User: How does a small protein grip a surface where exposed aromatic and aliphatic side chains lie among charged ones? The target is a sulfotransferase from Cyanobacteriota, possibly just one domain, and the binder has 80 residues.

Target: MPSTHYSSWFASQLQALMNRSQPNVPTMSQPSHRFVLFGTEFSGGRMVVDLLRRVADNRDRPLPATWTIASLLARRHFFPLWHIQHHGAICADYLFGFKLSAVDLITTHHMSEPHRFMTLLYDRGYKVIHLQRRDLMRHAIAILKAQQPTSRHIDPQALIATLKQLDEQRIAEAAIVAQVPHLTVTYETDLIDPNVYAHTAQQLCQFLALKQRQRAHYPMKLVHQRISDLVANYDEVYATLKRSDYAYVLSEASAKLVI

Starting binder: MSSKIRIEKEGDIVRIYLPKNVSERKRRRYKEAVRALREMGVDARLVEDGENISIEIDIARSRRKKSIYDYKELLFLLEQ

Advisor: It has to cover the greasy patches while giving buried polar groups partners. Here the binder's second helix lies against target F10, L14, M18 and F117, and its first helix meets the target loop bearing F78 and F79. All structures and binding effects here are model predictions, not experimental findings.

User: Call the best design so far the parent, with each change made on the binder. Can I7K+V14I+F76Y out-bind it?

Advisor: No, it is predicted to fall far short, with no reliable placement on the target. In the parent, strand residue I7 touches target F10 and L14, V14 touches target L17, and F76 on the second helix nestles among target M111, R116, F117 and L120. Burying a charge or a hydroxyl could be costly, but the changes cannot be separated.

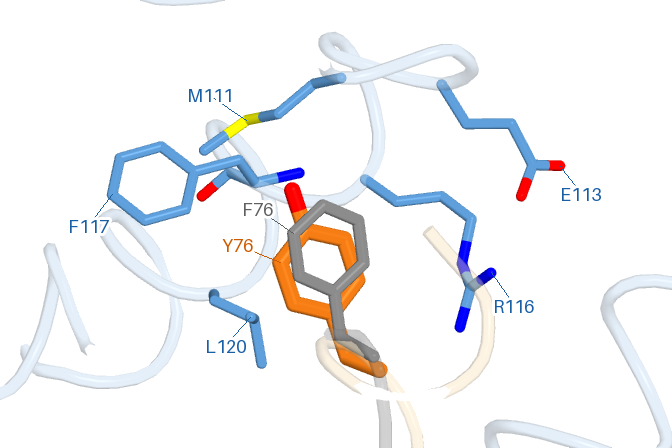
F76Y laid onto the parent's pose, with the old side chain gray, the new one orange, and target M111, R116, F117 and L120 blue. Throughout, dashed lines are the polar contacts of just the one model drawn; the text counts only contacts that most of the models share.

User: What does S62T+E79R do to binding?

Advisor: It weakens predicted binding. Loop position 62 only grazes target Q22 either way. E79, ending the second helix, has a hydrogen bond to target S7 and a salt bridge to target R116. Arginine pairs with target E113 instead, but sits near R116, so repulsion is a plausible cause.

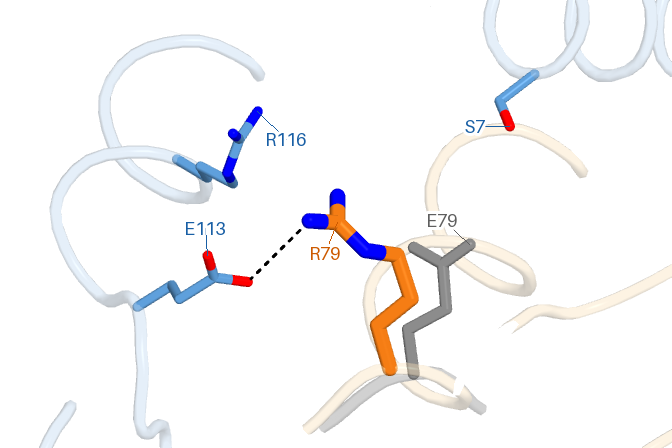
E79R with target S7, E113 and R116.

User: Does D12N+I68L+E79S raise, lower or preserve binding?

Advisor: It preserves it in the model, so the parent stays. Loop position 12 makes no lasting contact. Leucine at 68, where the second helix begins, gives up isoleucine's hold on target V25, P26 and T27. Serine at 79 touches target T4 and Y6 and hydrogen-bonds to R116, suggesting the salt bridge is replaceable.

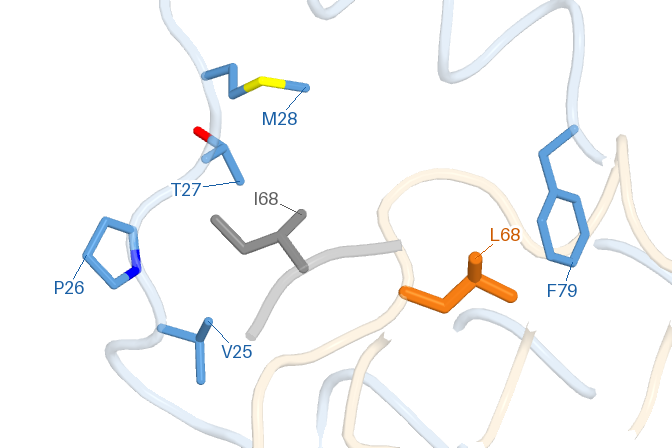
I68L with target V25, P26, T27, M28 and F79.

User: Can I5Y+A36S beat the parent?

Advisor: No, the prediction is a tie. Tyrosine at loop position 5 loses isoleucine's contact with target F10, while serine at 36, in the first helix, reaches target F78 as well as F79. The binder shifts, and its I7 and Y71 leave target L14, at no evident net cost.

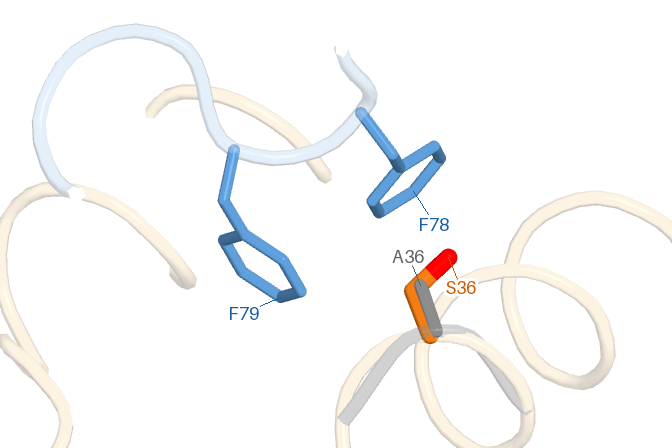
A36S with target F78 and F79, the old binder laid onto the new pose.

User: How does K4A+I7L affect binding?

Advisor: Predicted binding holds steady. K4, in the opening loop, only brushes target Y6, and alanine makes no lasting contact. Leucine at 7 keeps target F10 but loses L14, so a similar hydrophobic side chain seems tolerated.

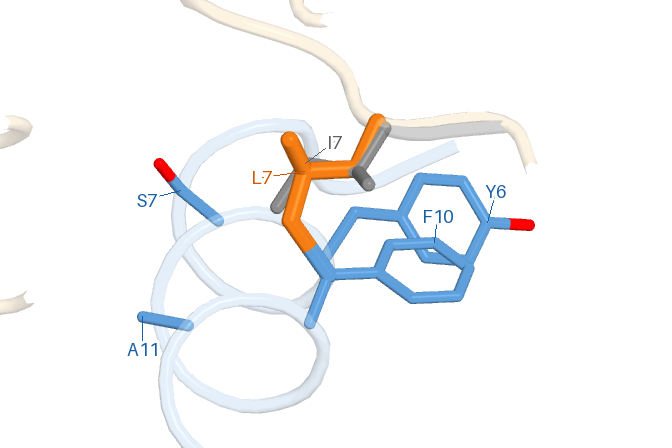
I7L with target Y6, S7, F10 and A11, the old binder laid onto the new pose.

User: Is binding raised, lowered or preserved by I5V+K66L+D70E?

Advisor: Raised, by prediction, and this mutant becomes the parent. Valine at 5 lets go of target F10, and loop position 66 has no steady contact before or after. On the second helix, D70's salt bridge with target R124 gives way to the longer E70 lying against target W82 and hydrogen-bonding to it. The binder shifts, bringing its I7 to target L17, I68 to L14 and Y69 to R124, while Y71 leaves target Q15. The gain may come from this overall reseating.

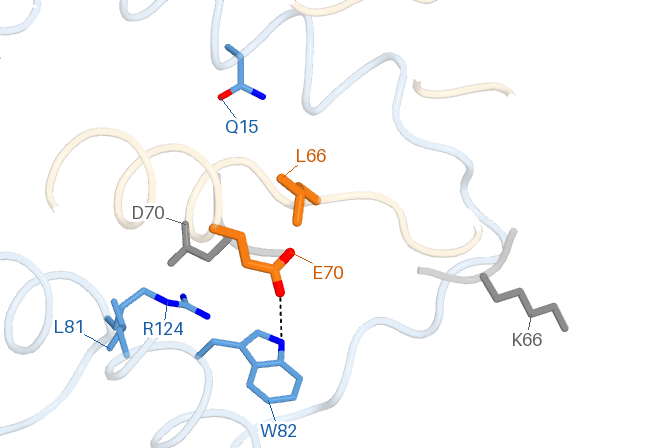
D70E and K66L with target Q15, L81, W82 and R124.

User: Can K65L+Y69W out-bind this parent?

Advisor: Yes, it is predicted to, and both changes carry forward. Loop position 65 moves from target Q22 and V25 to N24. On the second helix, tryptophan at 69 keeps tyrosine's contact with target R124 and adds D123. A broader ring suits arginine's flat, charged end, though the leucine may also contribute.

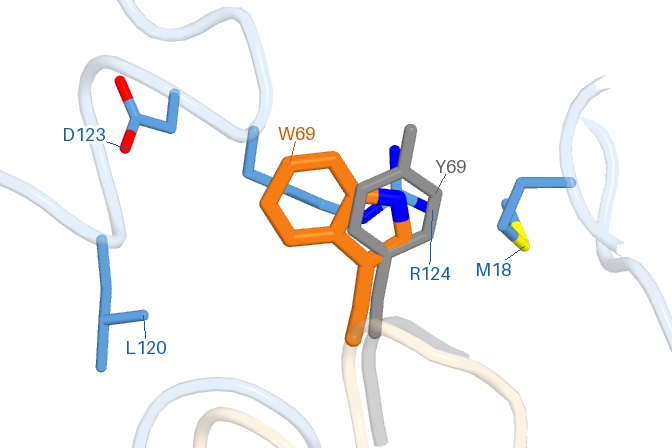
Y69W with target M18, L120, D123 and R124.

User: What happens to binding with I68L+E79K?

Advisor: It weakens in the model. Leucine at 68 keeps target M18 and adds L14, but lysine at 79 forfeits the salt bridge to target R116, and binder L65 and Q80 lose contact with target N24 and M111, respectively. Since I68L appeared earlier in a tie, suspicion falls on placing another positive charge near R116.

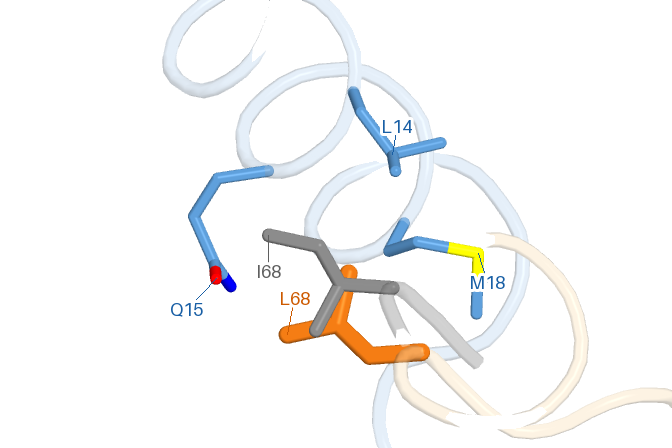
I68L with target L14, Q15 and M18.

User: Would S67R+E79F raise, lower or preserve binding?

Advisor: It is expected to preserve it, leaving the parent unchanged. Loop position 67 only skims the target around P26 in both. Phenylalanine at 79 drops the salt bridge and finds no steady partner, while binder W69 trades target D123 for L81, W82 and Q85. Avoiding positive charge at 79 appears to matter more than keeping the acid.

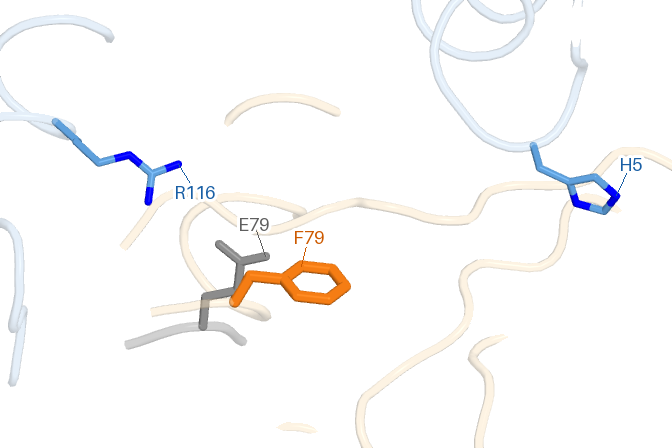
E79F with target H5 and R116.

User: Can M40P+S67L outdo the parent?

Advisor: Yes, it binds better in the model and becomes the parent. In the loop after the first helix, M40 touches target F79, whereas proline rests against target W82. Position 67 remains marginal. Elsewhere, binder K9 gains target S21, R64 gains W82 and L65 gains P23, while I7 loses F10. Proline may stiffen the loop and suit the flat indole, but its effect is not isolated.

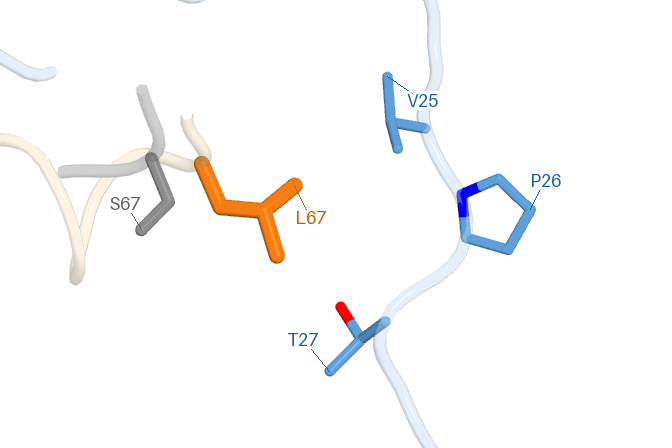
S67L with target V25, P26 and T27.

User: What does A33W+K72M do to binding?

Advisor: It sharply weakens predicted binding, and no dependable pose emerges. In the parent, A33 on the first helix sits against target F78, and K72 on the second lies along target L14. Tryptophan may be too large for alanine's space, although losing the lysine could also matter.

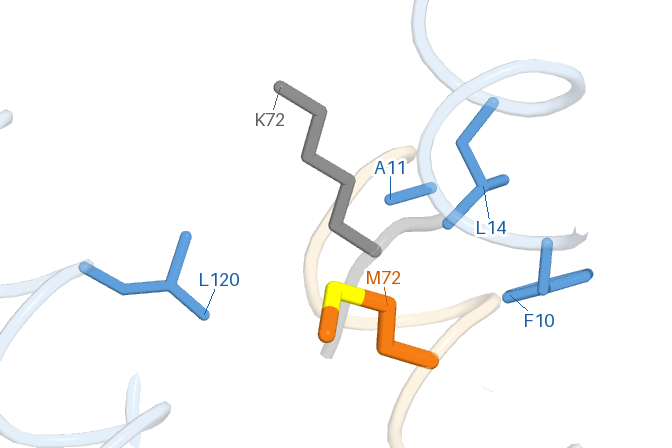
K72M with target F10, A11, L14 and L120.

User: Does V5R+E73V raise, lower or preserve it?

Advisor: It lowers predicted binding greatly, leaving the placement uncertain. V5 has no steady contact, but E73, in the middle of the second helix, lies against target F79, P80 and L81 and hydrogen-bonds to the backbone of L81 and W82. Valine's side chain cannot make those bonds, so it is the likelier culprit.

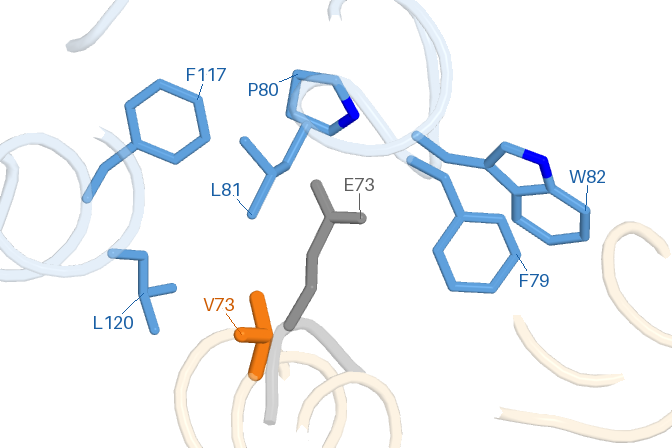
E73V laid onto the parent's pose, with target F79, P80, L81, W82, F117 and L120.

User: Can E8Q+K72R+L77F out-bind the parent?

Advisor: No, it is predicted to fall well short. Strand position 8 loses a faint contact with target L17. Arginine at 72 leaves target L14 for L120 and a salt bridge with D123. Phenylalanine at 77, on the second helix, keeps target F78 and F79 but loses P80, and binder R29 and A33 come away from F78. The larger ring may pry the first helix off that loop, and the new salt bridge does not rescue the mutant.

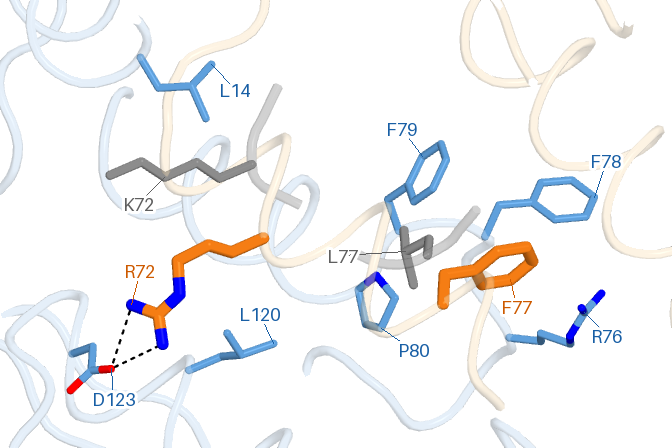
L77F and K72R with target L14, R76, F78, F79, P80, L120 and D123.

User: What is the effect of K9R+R64H+Q80T?

Advisor: Predicted binding weakens severely, with no trustworthy pose. In the parent, strand residue K9 lies along target L17 and hydrogen-bonds to S21, and loop residue R64 touches target W82. Terminal Q80 hydrogen-bonds to the backbone and side chains of target S112 and E113. Threonine may be too short for that network, but any of these changes could be responsible.

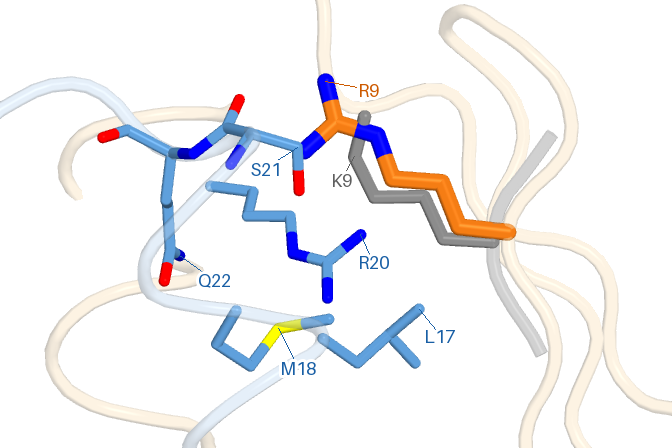
K9R laid onto the parent's pose, with target L17, M18, R20, S21 and Q22.

User: Does K4T+L77I raise, lower or preserve binding?

Advisor: It preserves it in the model, and neither change is kept. Threonine at 4 loses target Y6. Isoleucine at 77 holds target F78 and P80 but not F79, while binder K9 and K72 lose their contacts with target S21 and L14. An aliphatic side chain of leucine's size seems adequate here.

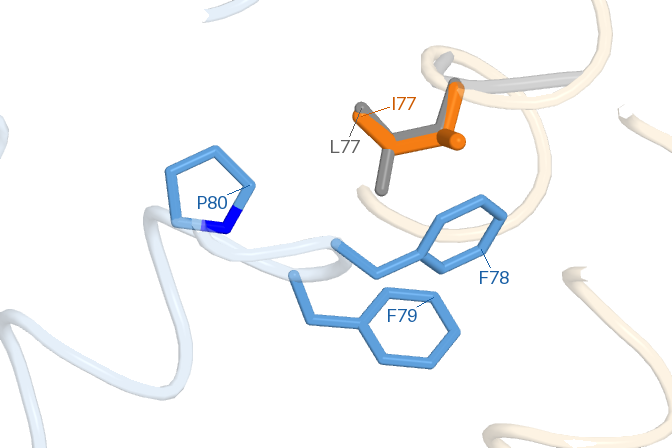
L77I with target F78, F79 and P80, the old binder laid onto the new pose.

User: Which design is best overall?

Advisor: The one carrying I5V+M40P+K65L+K66L+S67L+Y69W+D70E. It is predicted to bind far better than the start, with a confidently modelled interface.

Final binder: MSSKVRIEKEGDIVRIYLPKNVSERKRRRYKEAVRALREPGVDARLVEDGENISIEIDIARSRRLLLIWEYKELLFLLEQ

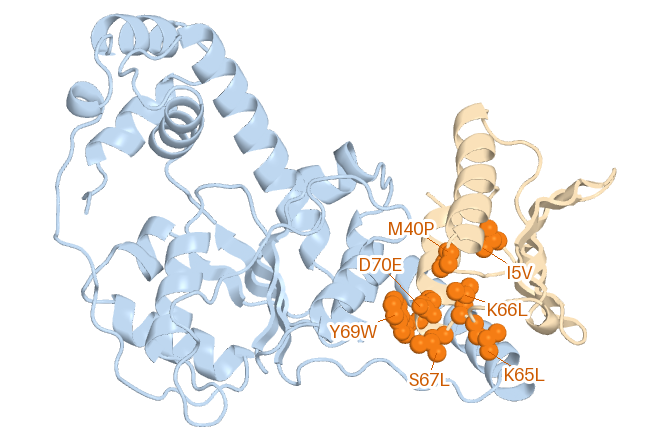
The whole final complex, target pale blue and binder pale orange, with side chains that differ from the start as orange spheres.

User: So what does this target want from a binder?

Advisor: The predictions favor a second helix with hydrophobic side chains at 68, 71 and 75 covering target F10, L14 and M18, leucine at 74 against target F79, and phenylalanine at 76 beside target F117 and L120. Binder E73 and Q80 supply hydrogen bonds to exposed target backbone. Around target F78 and F79, small residues fit at binder 33 and 36, and leucine or isoleucine at 77. The favored combinations put proline at 40 against target W82, tryptophan at 69 against target R124, glutamate at 70 and leucines at 65 to 67.

The predictions argue against positive charge at binder 79, near target R116. More tentatively, since the changes come in groups, they disfavor charge at 7, bulky rings at 33 or 77, a hydroxyl at 76, and replacing K72, E73 or Q80.